An arginine on one helix of a Chloroflexota bacterium histidine kinase marked the site where the CDR3 loop of a nanobody (VHH) met its target. Every structure and binding outcome described here was predicted by computer, and none was measured.

Target sequence: MTDTAEHRAMADTAEQLRRLKNTIMGASHRLSLLSRSPELARESDTLRQIAMELQSNVEQLERLLASVRRGR

Starting nanobody sequence: EVQLVESGGGLVQPGGSLRLSCAASGFTFSEYDMSWVRQAPGKGLEWIGRIKKSGSTEYNPSLKSLVTISRDNSKNTLYLQMNSLRAEDTATYYCARVQSDDGDIDYWGQGTTVTVSS

Backbone model:
């Protein structure tokens, strides 16, 4: 049986992971917007590639969060 | 805690229309700009548009003729109406809360999937 302090600590940690996932997803979104900027037209392919890599990491974090919640 | 829950996705034929909904809770919905963003399989995130707390809208120019964003503050609900759907509109559609004037997003829904196929 998990005591109250351990239960609260796990919930706080899962919330930190969720916030990091949202932050990375927001960064991916911002890079996608920048990739359509006329000022960065030469860099557009690179920006899209970085945004896609970040979105792949978001998907990995989503699986990790699901695993963490289930392991309880 | 902030929650955004999208619904209304599914299978639709080319040329069809679909309205997606996003139920918001855990915050004062009427005080926030809201946005729709989509991700096609194997692609990055594509911004669809934003609706401001005032009710005014702005759209991705390549999608402007196909989509309409609206909100009902009395129901804490954001909507996306999509028309003349094509296969390339197949994607997961996310509801998003806008944090700042720069358009940064601090909360994302889980997404609802739209598949356009004959």
């Amino acid at each position: 049986m998990t005591d109250t302090a351990e239960h609260r600590a796990m919930a706080d940690t899962a919330e930190q992971l969720r916030r990091l996932k949202n932050t990375i997803m927001g960064a991916s979104h911002r890079l996608s917007l920048l990739s359509r900027s006329p000022e960065l037209a030469r860099e557009s392919d690179t920006l899209r590639q970085i945004a896609m890599e970040l979105q792949s990491n978001v998907e990995q974090l989503e699986r990790l969060l699901a695993s963490v919640r289930r392991g309880r | 805690e902030v929650q955004l829950v999208e619904s209304g996705g599914g299978l639709v034929q080319p040329g069809g229309s679909l309205r997606l909904s996003c139920a918001a809770s855990g915050f004062t919905f009427s005080e926030y700009d809201m946005s729709w963003v989509r991700q096609a399989p194997g692609k990055g995130l594509e911004w669809i548009g934003r609706i401001k707390k005032s009710g005014s809208t702005e759209y991705n120019p390549s999608l402007k003729s196909l989509v309409t964003i609206s909100r009902d503050n009395s129901k804490n609900t954001l909507y996306l109406q999509m028309n003349s759907l094509r296969a390339e509109d197949t994607a997961t559609y996310y509801c998003a809360r806008v944090q700042s004037d720069d358009g940064d997003i601090d909360y994302w829904g889980q997404g609802t999937t739209v598949t356009v196929s004959s």

Residues are numbered sequentially along each chain, not by an antibody scheme. In the starting CDR3, D104 formed a salt bridge with the target arginine, R30, and D102 made a backbone hydrogen bond to it. Binder I105 rested against target H29, and binder Y107 against target R18. The nanobody framework supplied the rest of the interface: Q39, L45, W47, Y94 and W108 covered a helical surface made of target N22, M25, G26, S28, H29, S32, L33 and Q55.

The first variant, D104->T, ranked worse than the starting design. Threonine is neutral and branches close to the backbone, so it cannot reproduce the aspartate's salt bridge with target R30. The complex could not be modelled with confidence, which left the new contacts unknown, and the edit was dropped.

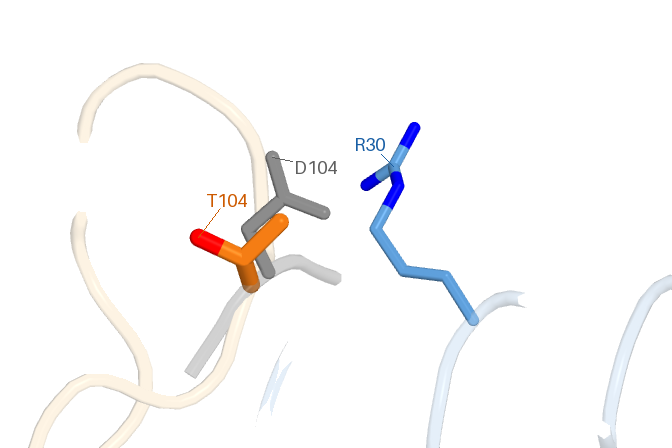
D104->T beside target R30, with the old side chain in gray, the new one in orange and the target residue in blue. Each close-up shows one of several predicted models, with close polar atoms joined by dashes; the text follows the consensus of the predictions, so the two can differ.

D104->L was also predicted to weaken binding. Leucine is close to aspartate in size but offers only hydrocarbon to the charged end of target R30. No reliable structure emerged, so the lost charge pairing was only a plausible cause.

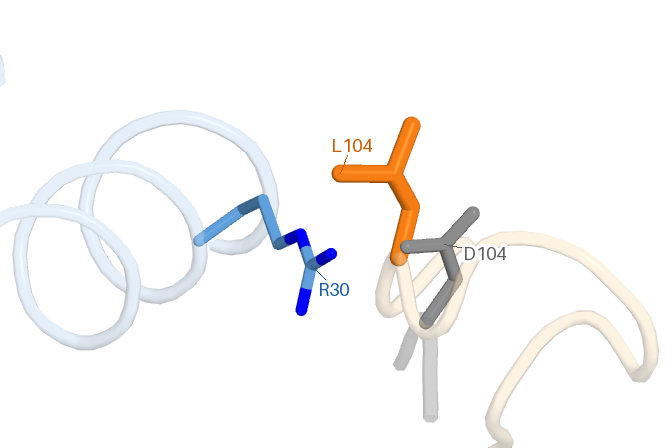
The binder edit D104->L with target R30.

With D102->E, the ranking stayed about the same. Glutamate kept the backbone hydrogen bond to target R30 and also lay against that arginine. The added contact brought no evident gain, and the starting sequence remained the best design so far.

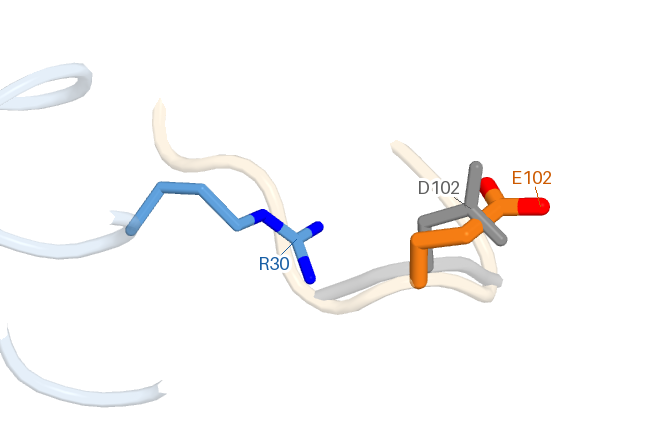
D102->E shown next to target R30.

The D104->Y variant was predicted to bind more weakly. An aromatic ring can stack on arginine, but there was no sign that this could replace the salt bridge to target R30. The placement of the nanobody was too uncertain to show where the ring went.

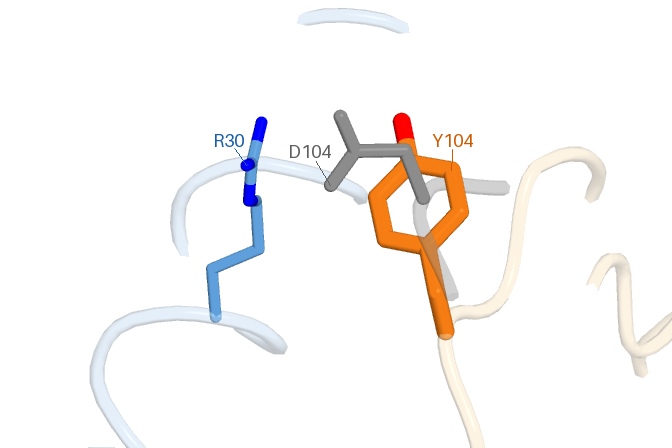
Close-up of D104->Y and target R30.

D104->R likewise ranked worse. It put a positive charge where a negative one had paired with target R30, so repulsion would be expected, although no dependable model of the complex was available to show it.

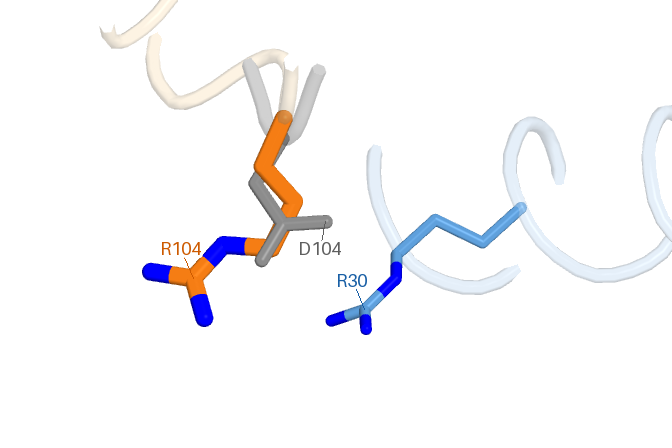
The D104->R edit alongside target R30.

Combining D104->N with I105->L was predicted to weaken binding. Asparagine keeps the shape of the aspartate that faced target R30 but lacks its charge, while leucine moves the branch point of the side chain that touched target H29. The new contacts were unresolved, and this variant could not separate the two effects.

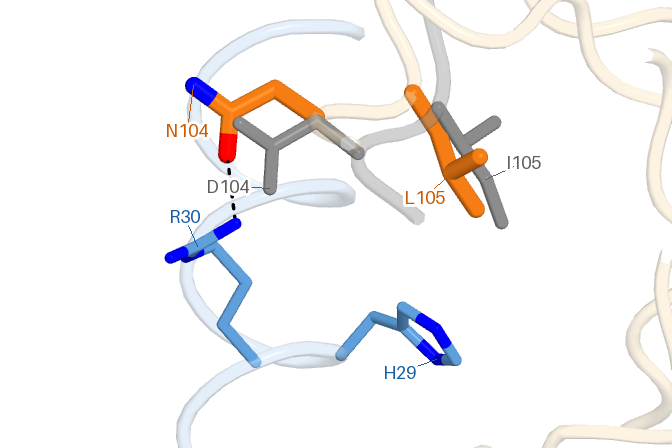
D104->N and I105->L with target H29 and R30.

Next came D104->E, which ranked worse and gave no trustworthy binding geometry. Glutamate retains the negative charge that paired with target R30 but carries it one carbon farther out. Together with the other replacements, this suggested that the position needed both the charge and the short reach of aspartate.

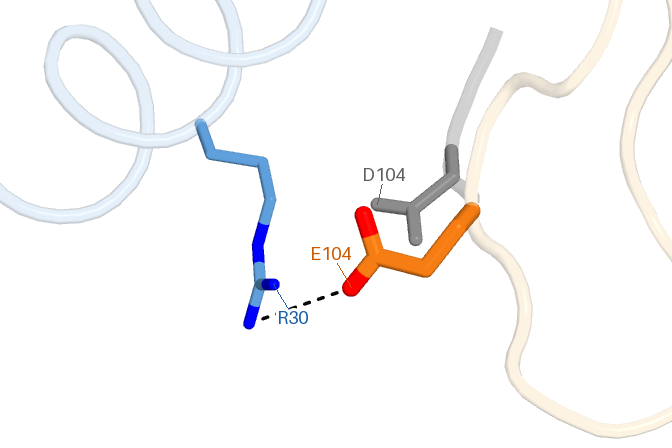
D104->E in the vicinity of target R30.

On its own, I105->L gave a nanobody predicted to bind more weakly. Leucine matches isoleucine in size and is similarly hydrophobic, so branching near the backbone may have mattered, either for the fit against target H29 or for the shape of the loop. The modelled complex was too uncertain to decide between these.

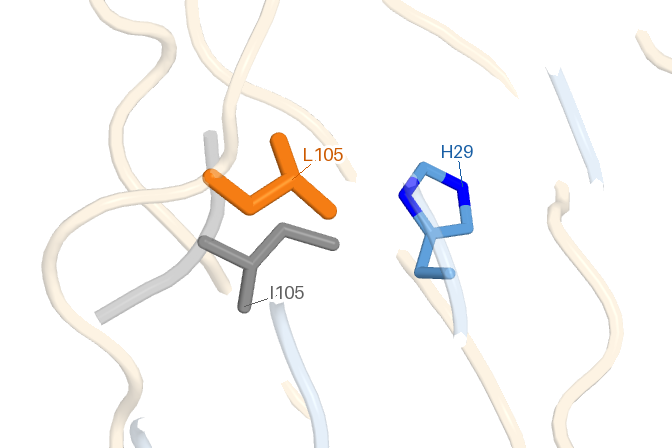
The binder edit I105->L with target H29.

The pair D102->E and D104->E ranked worse. Both acidic residues that had contacted target R30 were lengthened, and the nanobody could no longer be placed reliably. The single edits pointed to position 104 as the likely cause, since glutamate had been tolerated at 102 and unfavorable at 104.

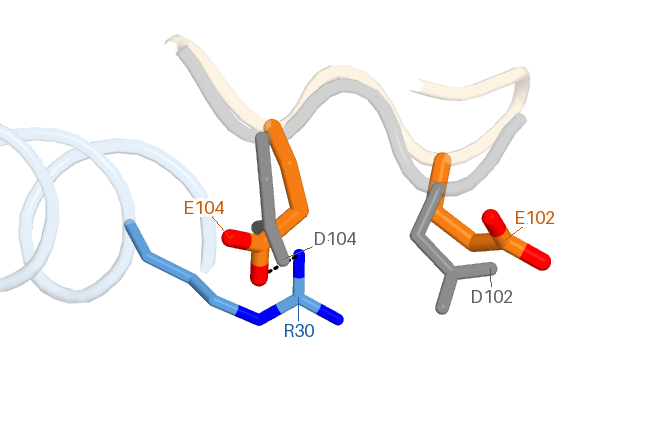
D102->E and D104->E together with target R30.

For V98->I, the prediction was weaker binding. This CDR3 valine had no persistent contact with the target, and the position of the isoleucine could not be established, so contacts did not explain the result. The extra carbon may have disturbed packing at the base of the loop.

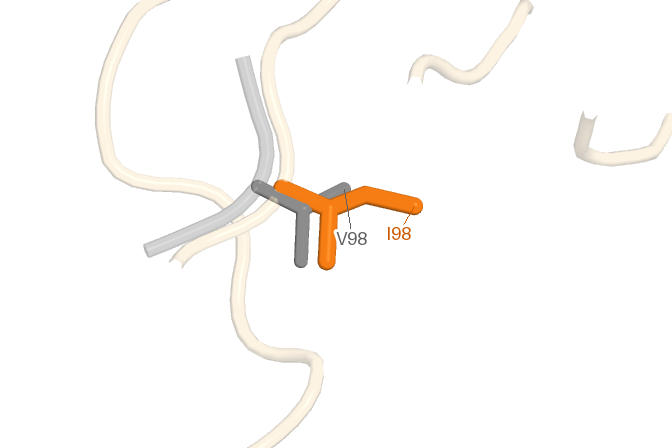
Close-up of V98->I in the binder.

A variant carrying D104->T and Y107->A ranked worse. It removed both the carboxylate that paired with target R30 and the ring that leaned on target R18, and it yielded no credible bound arrangement. Because D104->T had already been unfavorable alone, the value of the tyrosine remained open.

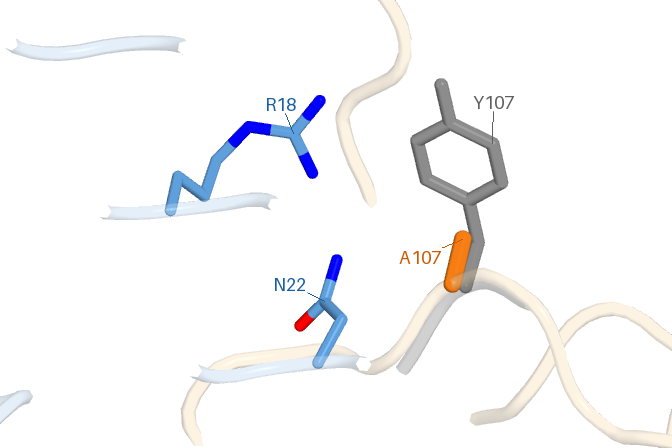
Y107->A with target R18 and N22.

D102->Q left predicted binding essentially unchanged and was not carried forward. Neutral glutamine made a backbone hydrogen bond to target R30, as aspartate and glutamate had. Unlike position 104, position 102 therefore appeared to have little need for a negative charge, although both met the same arginine.

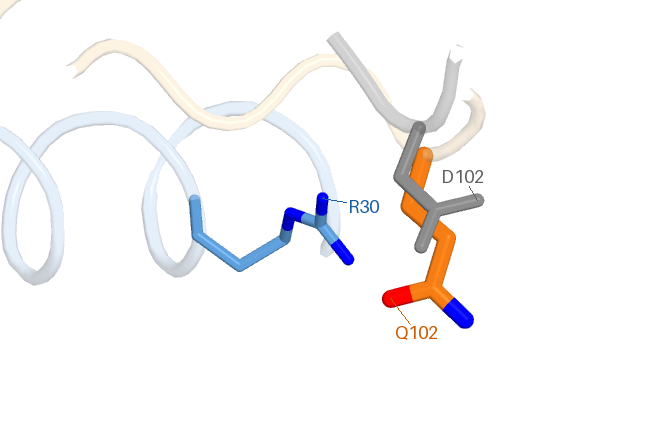
The D102->Q edit next to target R30.

I105->Y was predicted to weaken binding. It exchanged the compact aliphatic side chain on target H29 for a larger ring with a polar tip. The ring may have been difficult to accommodate, but the structure was not reliable enough to reveal a clash.

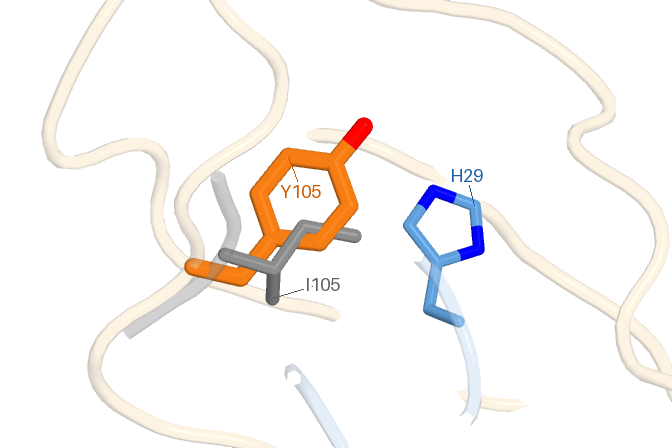
I105->Y shown with target H29.

Together, D102->L and D104->E ranked worse, and the starting sequence was still the best design so far. Neither the backbone hydrogen bond nor the salt bridge to target R30 could be assessed in the uncertain complex. The outcome matched the other variants containing E104 and said little about leucine at 102.

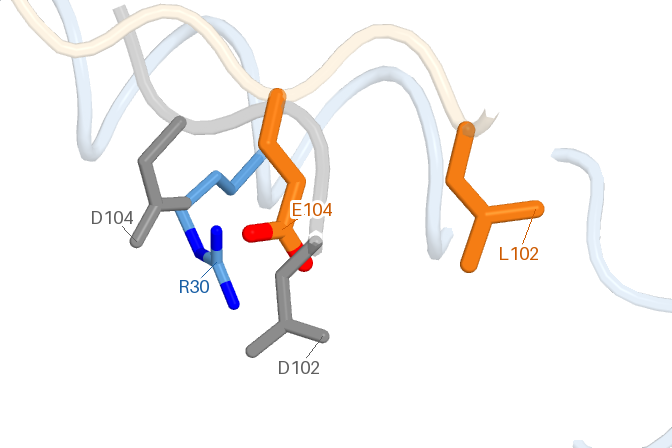
D102->L and D104->E beside target R30.

The variant with D102->W and D106->L ranked far better and became the best design so far. At 102, the backbone hydrogen bond to target R30 gave way to tryptophan lying against the arginine. At 106, aspartate had only grazed target N22, whereas leucine settled onto target T23. Framework W108 also gained a hydrogen bond to the backbone of target N22.

Both edits made chemical sense. An indole offers arginine a broad, electron-rich face, and leucine can meet the nonpolar part of a threonine without the cost of stripping water from a carboxylate. Since they arrived together, neither could be given the credit alone.

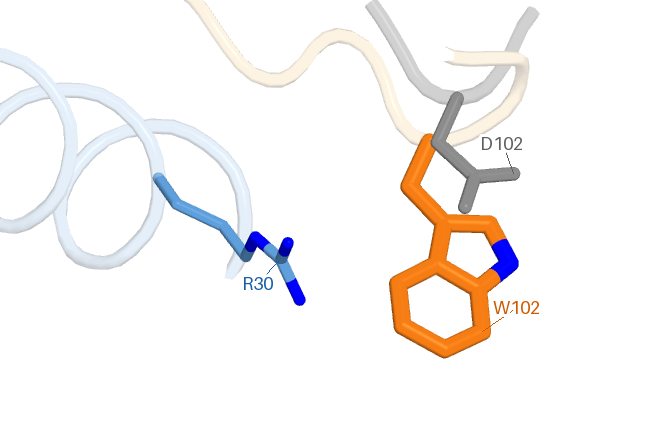
Close-up of D102->W with target R30.

On this new background, W102->Y with I105->F was predicted to bind far more weakly, and both edits were discarded. The ring against target R30 became smaller, while the isoleucine against target H29 became aromatic, and no clear binding mode remained. The earlier I105->Y result made the ring at 105 a reasonable suspect, though its effect was not isolated here.

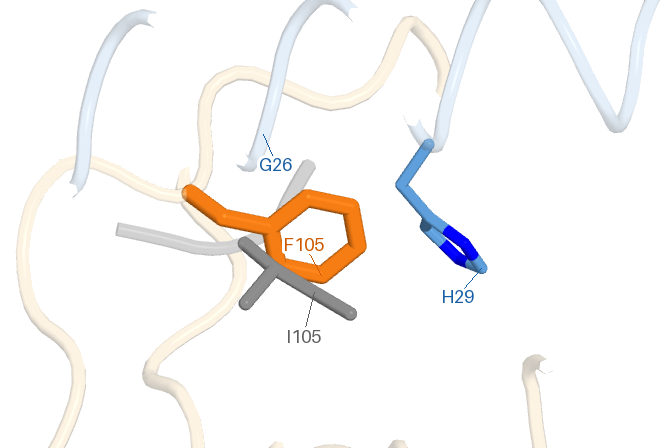
I105->F with target G26 and H29.

W102->G was predicted to strengthen binding, and this variant, which retained L106, became the best design so far. Glycine gave up the tryptophan's packing on target R30 and restored the backbone hydrogen bond to it. Binder D104 now also nestled against target G26 and R30, and binder E1 gained a salt bridge with target R18, while I105 lost its contact with target H29.

The large ring was evidently unnecessary. Glycine allows backbone angles that other residues disfavor, and it may have let the loop turn so that D104 sat more snugly on the helix.

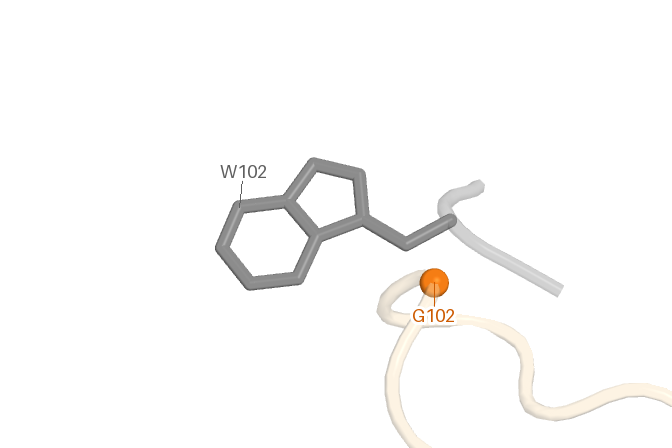
Close-up of W102->G, with the old binder laid onto the new pose.

S100->F combined with G103->D ranked far worse and was not kept. Neither serine nor phenylalanine at 100 held a steady contact with the target, and position 103 only brushed target R30 before and after. The losses appeared elsewhere, as binder W47 came off target H29 and binder D104 came off target G26. This suggested an indirect effect on the shape or seating of the loop, which either edit could have caused.

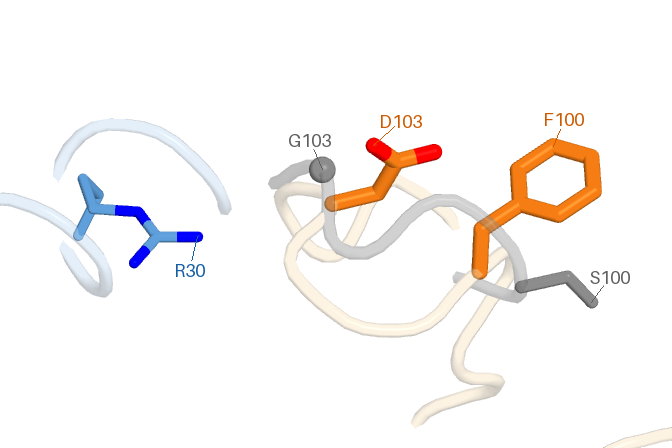
S100->F and G103->D with target R30.

With V98->I and L106->D, the nanobody was predicted to bind far more weakly. V98 had no stable target contact, whereas L106 had rested on target T23, and the edited complex could not be modelled reliably. Returning a charge to 106 plausibly undid a useful nonpolar contact. However, V98->I had been unfavorable by itself in the starting design, so the drop could not be assigned to position 106 alone.

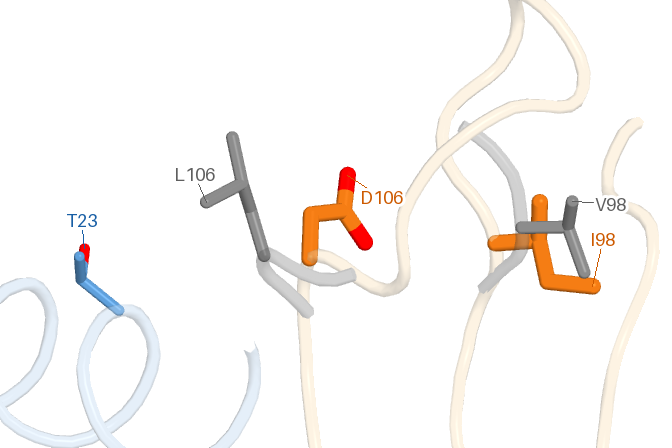
V98->I and L106->D with target T23.

The best design overall was the one produced by W102->G. It differed from the starting nanobody by D102->G and D106->L and ranked far better, although its interface was predicted with only moderate confidence.

Final nanobody sequence: EVQLVESGGGLVQPGGSLRLSCAASGFTFSEYDMSWVRQAPGKGLEWIGRIKKSGSTEYNPSLKSLVTISRDNSKNTLYLQMNSLRAEDTATYYCARVQSDGGDILYWGQGTTVTVSS

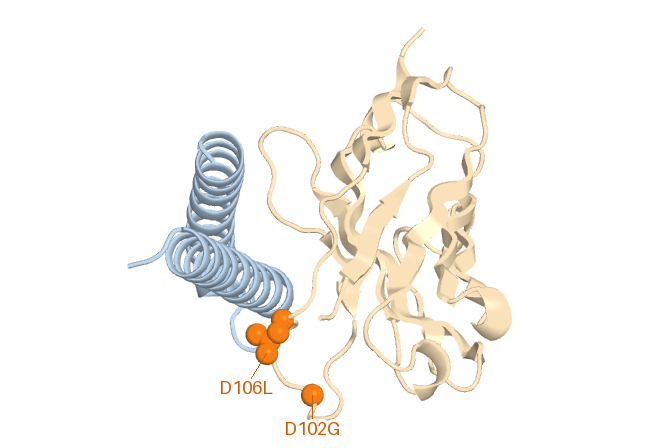
The whole final complex, with the target in pale blue, the binder in pale orange and the side chains that differ from the start as orange spheres.

The predictions favored a binder that met target R30 with a short acidic side chain, the aspartate at 104. They favored glycine at 102, with a backbone hydrogen bond to the same arginine, in combination with a nonpolar leucine at 106 against target T23, although that leucine was never tested alone.

The framework carried the remainder of the modelled interface, mostly through aromatic and aliphatic side chains. W108 covered target N22, M25, G26 and H29 and hydrogen-bonded to the N22 backbone. L45 lay across target M25, S28, H29 and Q55, with a backbone hydrogen bond to S32. V37 and W47 met target H29, Y94 met target M25, and the amide-bearing Q39 hydrogen-bonded to target Q55. E1 paired with target R18 but also sat near the like charge of target E15. None of these framework positions was edited, so their preferences were inferred from contacts only.

The predictions disfavored every replacement tried for D104, even glutamate. They also disfavored leucine or tyrosine in place of I105 and isoleucine in place of V98, as well as the pairs W102->Y with I105->F and S100->F with G103->D. Several of these positions had little or no target contact in the final model, so the favored binder appeared to depend on residues that shaped CDR3 as well as on those that touched the helix.